Q: What is the target, and where is its site? I have a virion-associated phage protein, possibly just one domain, and an antibody Fv designed against it.

Target: MSAASNYTEDNVINALLRGIPFPLPNKTYISLHTADPGDTGAGEVKLTDWPGYVRRAAEGDAGAIGDGWAPPNDGVSTLLKQVLYPMMNGASAVTITHFGIWDAANGGNYLCGASLYSSRTLNPGDVFVFDVASLTVRML

Starting Fv: VH: QITLKESGPTLVKPTQTLTLTCTVSGFSVAKSFIHWIRQPPGKALEWLGVIDVLDYKTYNAAFMSRLTITKDNSKNQVVLTMNNMDPVDTATYYCARWGNSEDSRYYWGQGTLVTVSS VL: DIQMTQSPSSLSASVGDRVTITCKASQDIDDDLAWYQQKPGKAPKLLIYDASKRATGVPDRFSGSGYGTDFTFTISSLQPEDIATYFCQQLRSYPLTFGQGTKLEIK

A model of the two together, with the target as the first chain:
């Protein structure tokens, strides 16, 4: 179950009711979180806990917007490509509980997020991956 | 009880290579991130890079072409090498271990002033 | 690169005054911000981490707040030993970057 950000909610209202287009991202970047992102994308993995952490584009390095997610059916879309994160190089374990989606690799606008089906604890040297179809995004 | 101390030359001529050693006591560099930071006289601090527990390095792109960070776990030391020094590189150089979710304490070395001049 | 812009660049205040210093990040850094005190010839000393948490042994007159791009550091009642330069650091994105500093003097 996904929750839209404040940014996404406002842009939907602007697009539907006020004639202001929703700015399109170039790619959709998937973040990892140790806490609920809420409306703003809080709780993203900190570099102090995982120095090599980066957001990864659902579309992949060579892909473009539209390549990463299935056409929606009844408000639901699923991940089309495997998304692989750098090896966890932190000093201690990191437990991932949620994911987020952003319009940029760094900074940018938080679009939406959800809890993982189950949390994943990464020890130093572990590799985290989202397999094809392992993520779903649902808008109400 | 936890200390970091920078050592090396205090005067370097332009074009020479700077080598600084960070000697750590009270914790293991093998299980820590060690950062290098510098501060030109009267100016803001500049982050140079970090070496992590898997010996991966992340460098500031502005210095990446002439910067190397290595470590020797048996000596509990981290070494900064910066090639082709220029007078603008005159600064106090620090090594540091910063906090994380498990230990929020930050430790900085006392710093060493390196002057680059003829 | 994320630029950290501090205001003011220098500040004069009396003992007992409330002092406020701000940092603005050029992009969202969540709460990954630290505040330091640095006295001449010394290494920086951490006062605040994660935007609002006081480091161990730091007096409660020092506080921080903010999230995202706009951050505030406050000394609630200035003491004579608080003469120093204060600066912020973002720890969200490489390269890690620092504010240019605020030099605090006592009238």
């Amino acid at each position: 179950m996904s929750a839209a950000s404040n940014y996404t909610e406002d842009n939907v209202i602007n697009a539907l009711l006020r004639g202001i287009p929703f700015p399109l991202p170039n790619k959709t970047y998937i973040s990892l979180h140790t806490a609920d992102p809420g409306d703003t994308g809080a709780g993203e993995v900190k570099l102090t806990d995982w120095p090599g952490y980066v957001r990864r584009a659902a579309e992949g390095d060579a892909g473009a917007i539209g390549d990463g997610w299935a056409p929606p059916n009844d408000g639901v879309s699923t991940l089309l490509k495997q998304v692989l994160y750098p090896m966890m190089n932190g000093a201690s374990a990191v437990t991932i509980t949620h994911f987020g989606i952003w319009d940029a690799a760094n900074g940018g606008n938080y679009l939406c997020g959800a809890s993982l089906y189950s949390s994943r604890t990464l020890n130093p040297g572990d590799v985290f991956v989202f397999d094809v179809a392992s993520l779903t995004v649902r808008m109400l | 009880q936890i200390t970091l101390k920078e050592s090396g030359p205090t005067l370097v001529k332009p074009t020479q290579t700077l080598t600084l050693t960070c000697t750590v006591s009270g914790f293991s560099v093998a299980k820590s991130f060690i950062h290098w930071i510098r501060q030109p006289p009267g100016k803001a601090l500049e982050w140079l890079g970090v070496i992590d527990v898997l010996d991966y390095k992340t460098y500031n792109a502005a210095f990446m072409s002439r910067l190397t960070i290595t470590k020797d776990n048996s000596k509990n030391q981290v070494v900064l090498t910066m090639n082709n020094m220029d007078p603008v590189d005159t600064a106090t150089y620090y090594c540091a271990r910063w906090g994380n979710s498990e230990d929020s304490r930050y430790y900085w070395g006392q710093g060493t002033l390196v002057t680059v001049s003829s | 690169d994320i630029q950290m812009t501090q205001s003011p660049s220098s500040l004069s205040a009396s003992v007992g005054d409330r002092v406020t210093i701000t940092c603005k990040a050029s992009q969202d850094i969540d709460d990954d911000l630290a505040w330091y005190q640095q006295k001449p010839g010394k290494a920086p000393k951490l006062l605040i981490y994660d935007a609002s948490k006081r480091a161990t042994g730091v007096p409660d007159r020092f506080s921080g707040s903010g999230y995202g791009t706009d951050f505030t550091f406050t000394i609630s009642s200035l003491q004579p030993e608080d003469i120093a330069t204060y600066f912020c650091q973002q720890l969200r994105s490489y390269p890690l970057t620092f504010g240019q500093g605020t030099k605090l003097e006592i009238k």

A: The site lies in the target's loops, chiefly Gly41 to Pro51 and Met87 to Ser92. All structures and binding effects described here are computed predictions, not measurements. Numbering is sequential along each chain, and antibody residues carry a VH or VL label.

At the start, VL Asp31, Asp32 and Asp50 pair with target Lys46, and VL Arg92 with target Glu44. VL Tyr94 and VH Phe33 both lie against target Pro51. VH Asp52, Ser101 and Glu102 hydrogen-bond to target Asn89, Asp49 and Ser92, respectively.

Q: With that as the parent sequence, what do VL L91G and Y94S together do to affinity?

A: They reduce predicted affinity sharply. In the parent's CDR-L3, VL Leu91 only grazes target Leu47 and Thr48, while VL Tyr94 rests on target Leu47 and Pro51 and hydrogen-bonds to the proline's backbone. The mutant has no reliable bound model. Losing the ring may matter, but glycine could also loosen the loop.

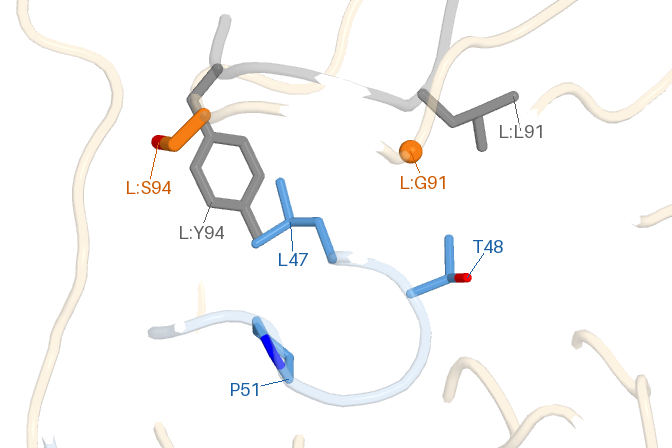
VL L91G and Y94S near target Leu47, Thr48 and Pro51, with old side chains gray, new ones orange and target residues blue. In every panel, a dashed line is a polar contact in that particular model; the description keeps to bonds found in a majority of the models.

Q: Would the VL D31N and R92K mutant be a stronger or a weaker candidate?

A: Much weaker, the prediction suggests. VL Asp31 in CDR-L1 forms a salt bridge with target Lys46. VL Arg92 in CDR-L3 forms one with target Glu44 and hydrogen-bonds to the backbone of target Val45. Asparagine drops the charge and lysine offers fewer hydrogen-bonding options, so either could be responsible; the mutant's placement is too uncertain to show new contacts.

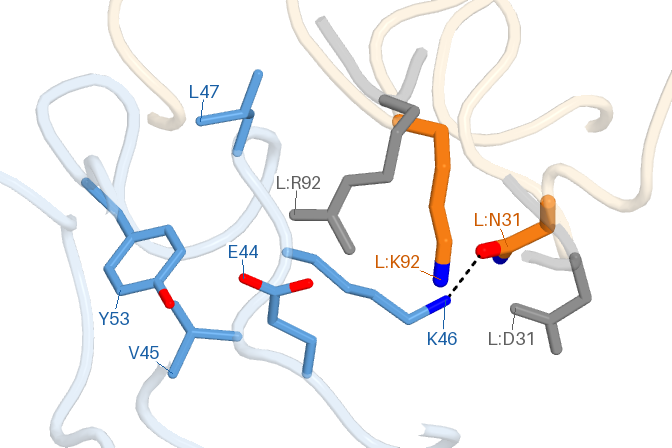
VL D31N and R92K beside target Glu44, Val45 and Lys46.

Q: Would VL L91V with R92Y bind more weakly than the parent sequence, or more strongly?

A: Far more weakly, by prediction. Valine shortens a side chain that only brushes target Leu47 and Thr48, and tyrosine cannot reproduce the charge pairing with target Glu44. No trustworthy complex emerges, and the effects cannot be separated.

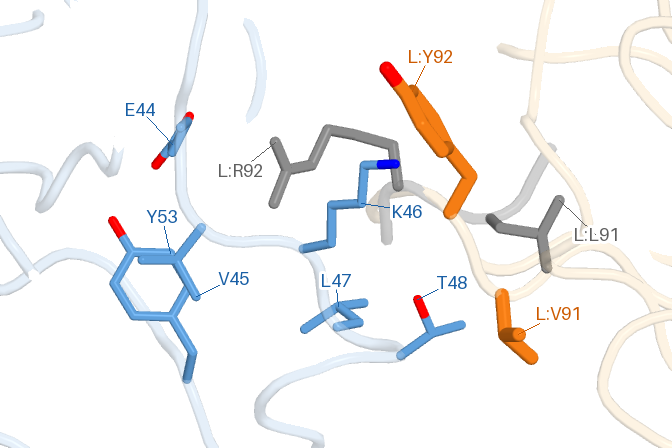
VL L91V and R92Y with target Glu44, Val45, Leu47 and Thr48.

Q: Should VH N100S with VL L91I be considered a downgrade?

A: Yes, a large predicted downgrade. VH Asn100 in CDR-H3 sits against target Thr48, which the shorter serine might not reach, while isoleucine branches closer to the CDR-L3 backbone. Without a dependable bound structure, the contacts do not explain so large a loss.

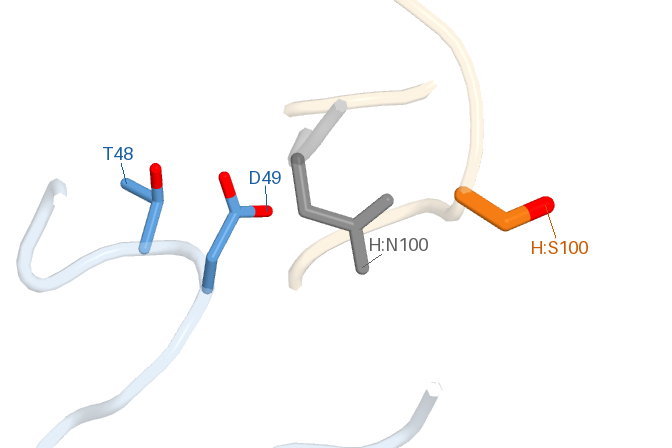
VH N100S, laid onto the parent's pose, near target Thr48 and Asp49.

Q: Can VL Y94F alone out-bind the parent sequence?

A: No, it is predicted to fall far short, with no clear binding position. Phenylalanine keeps the ring but lacks the hydroxyl, which suggests that the hydrogen bond to the backbone of target Pro51 helps seat the antibody.

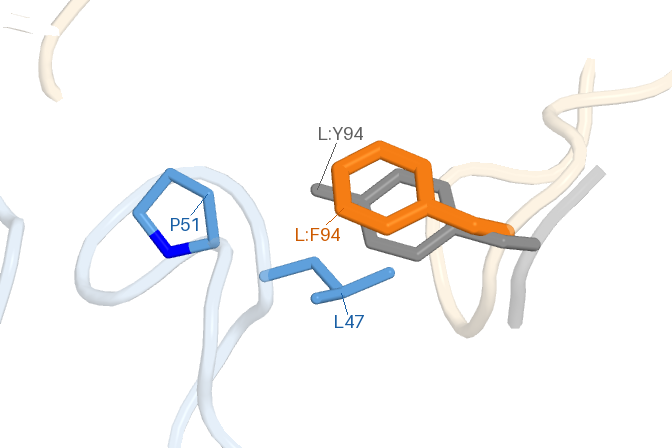
VL Y94F beside target Leu47 and Pro51.

Q: True or false: VH F33E with VL D32S would boost affinity.

A: False; computed affinity drops steeply, and the mutant cannot be placed reliably. VH Phe33 in CDR-H1 covers target Thr48, Pro51, Gly90 and Ala91, an uncharged patch where burying glutamate could be costly. Serine in CDR-L1 also gives up the salt bridge from VL Asp32 to target Lys46. Either change may contribute.

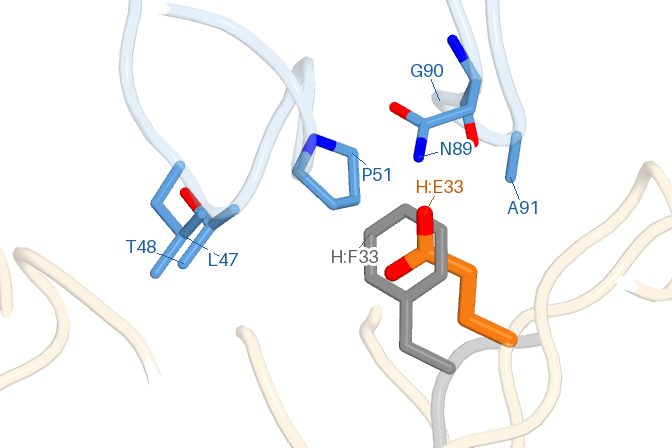
VH F33E among target Thr48, Pro51, Gly90 and Ala91.

Q: What does VL Y94V do to affinity?

A: It greatly reduces predicted affinity, leaving the bound arrangement uncertain. Valine is hydrophobic, but it has neither tyrosine's reach across target Leu47 and Pro51 nor a side-chain hydrogen-bond donor, and probably misses both. The starting design remains the parent sequence.

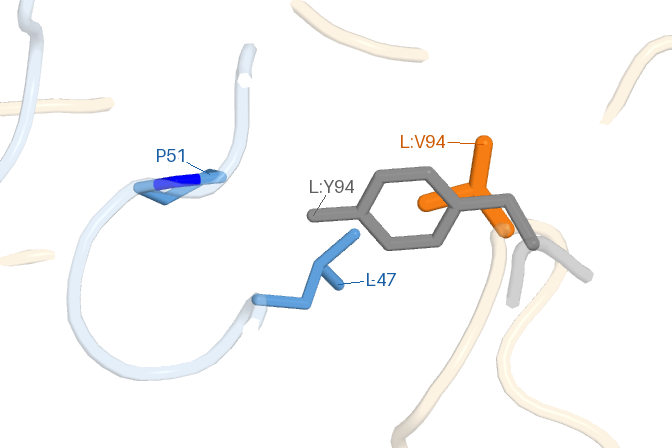
VL Y94V next to target Leu47 and Pro51.

Q: Would VL L96F be a stronger or a weaker candidate?

A: Stronger, it seems from the prediction. Leucine at this CDR-L3 position hardly reaches target Leu47, whereas the larger phenylalanine settles against it, plausibly filling a hydrophobic gap. VL Leu91 also gains packing against target Thr48, although VL Asp50 loses its salt bridge to target Lys46. This mutant becomes the parent sequence.

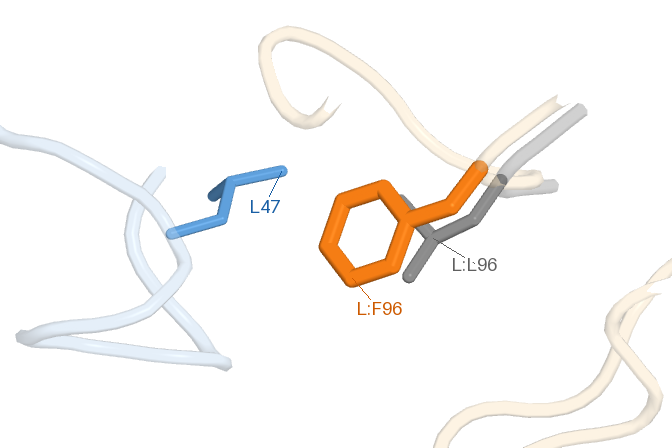
VL L96F beside target Leu47.

Q: On this new parent, would VL Y94F bind more weakly or more strongly?

A: More weakly, according to the model. This time the ring stays against target Leu47 and Pro51, but the backbone hydrogen bond is gone. That points more directly to a role for the hydroxyl, and the tyrosine stays.

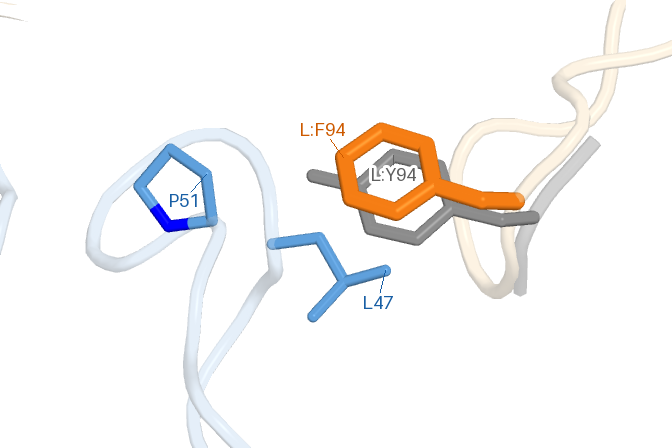
VL Y94F with target Leu47 and Pro51.

Q: Should VH D52Y count as a downgrade from the parent sequence?

A: No, it is predicted to be essentially a lateral move. VH Asp52 in CDR-H2 touches and hydrogen-bonds to target Asn89; tyrosine leans on target Pro51 instead. Meanwhile VH Val53 loses contact with target Ala91, and VH Leu54 with target Met87 and Asn89. The new packing may offset those losses, but the change is not kept.

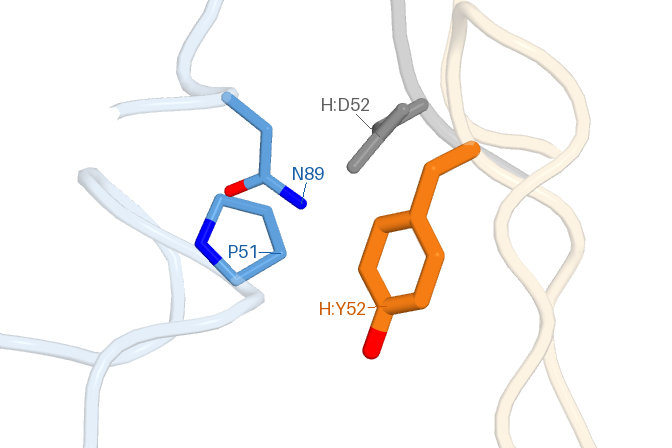
VH D52Y near target Pro51 and Asn89.

Q: Can VH F33V with W98L out-bind the parent sequence?

A: Yes, it is expected to. Valine keeps phenylalanine's contact with target Pro51 but gives up target Gly90 and Ala91. VH Asp52 now also meets target Pro51, and VH Val53 gains target Asn89 and Gly90. Neither tryptophan nor leucine at VH 98, in CDR-H3, touches the target consistently. Less bulk may let CDR-H2 sit closer, though neither change can be credited alone. Both enter the parent sequence.

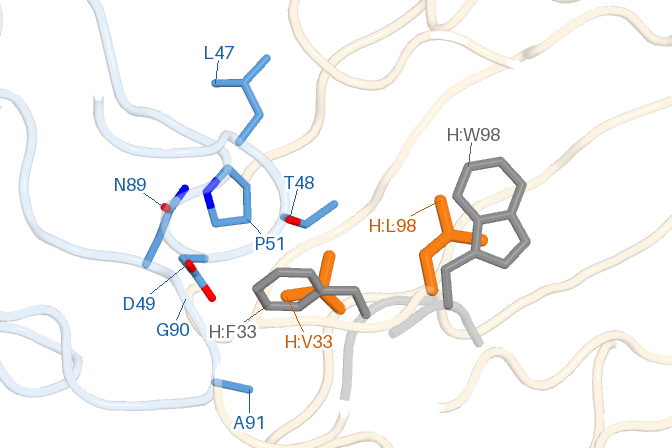
VH F33V and W98L with target Pro51, Asn89, Gly90 and Ala91.

Q: True or false: VH V53L with VL R92K would boost affinity.

A: False; modelled affinity goes down. VH Val53 in CDR-H2 fits against target Asn89, Gly90 and Ala91, and leucine loses the alanine contact. In this parent, VL Arg92 simply rests against target Glu44, whereas lysine forms a salt bridge with it. That bridge apparently does not make up for the altered packing, and neither change is kept.

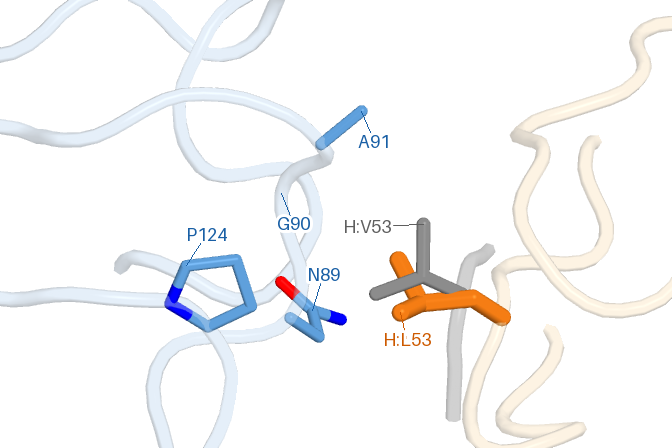
VH V53L beside target Asn89, Gly90 and Ala91.

Q: What does VL R92E do to affinity?

A: It reduces predicted affinity. Arginine's contact with target Glu44 disappears, and the new glutamate only skims target Leu47. Repulsion between like charges is a reasonable explanation, and the arginine stays.

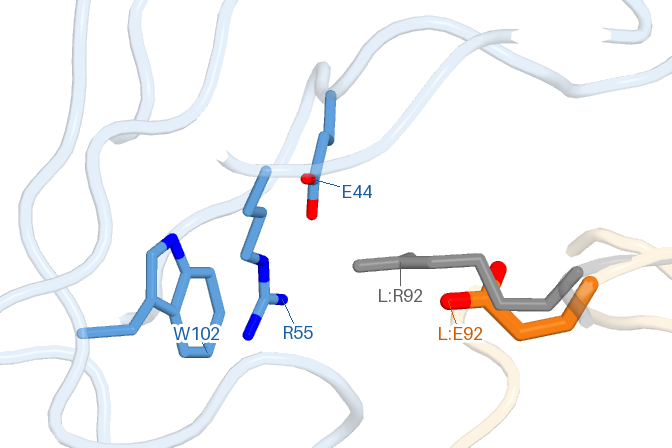
VL R92E with target Glu44, Arg55 and Trp102.

Q: Would VH D52K with VL Y94W be a stronger or a weaker candidate?

A: Neither; it looks equivalent in the prediction. Tryptophan preserves the packing against target Leu47 and Pro51 and the backbone hydrogen bond, presumably through its ring NH. Lysine still touches target Pro51 and Asn89 but loses the hydrogen bond to the latter, and VH Tyr56 replaces VH Leu54 against that asparagine. The changes could each be neutral or could cancel out. The parent sequence stands.

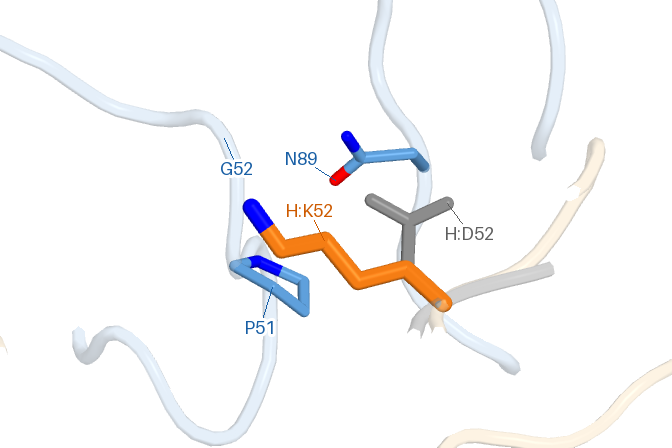
VH D52K near target Pro51, Gly52 and Asn89.

Q: Which design is best overall?

A: The one carrying VL L96F with VH F33V and W98L. It is predicted to bind far better than the start, with a confidently modelled interface.

Final Fv: VH: QITLKESGPTLVKPTQTLTLTCTVSGFSVAKSVIHWIRQPPGKALEWLGVIDVLDYKTYNAAFMSRLTITKDNSKNQVVLTMNNMDPVDTATYYCARLGNSEDSRYYWGQGTLVTVSS VL: DIQMTQSPSSLSASVGDRVTITCKASQDIDDDLAWYQQKPGKAPKLLIYDASKRATGVPDRFSGSGYGTDFTFTISSLQPEDIATYFCQQLRSYPFTFGQGTKLEIK

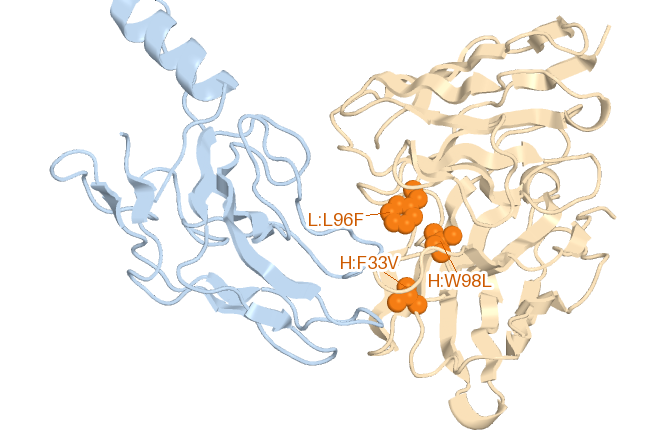
The whole final complex, with the target pale blue, the binder pale orange and side chains that differ from the start as orange spheres.

Q: What does this target want from a binder?

A: The predictions favor aromatic packing around target Leu47 and Pro51: phenylalanine at VL 96, and at VL 94 a ring that can donate a hydrogen bond, meaning tyrosine or possibly tryptophan. They also favor the smaller VH Val33 and Leu98 as a pair, with VH Val53 lying along target Asn89 to Ala91. VH 52 appears more tolerant.

The best model keeps VL Asp31 and Asp32 at target Lys46, VL Arg92 at target Glu44, and VL Leu91 at target Thr48. VH Ser101 and Glu102 supply hydrogen bonds, though no mutant tests them.

The predictions argue against removing the donor at VL 94 or placing an acid at VL 92. Less certainly, because these come only in paired changes, they disfavor neutralizing the CDR-L1 aspartates, putting glutamate at VH 33 or enlarging VH 53.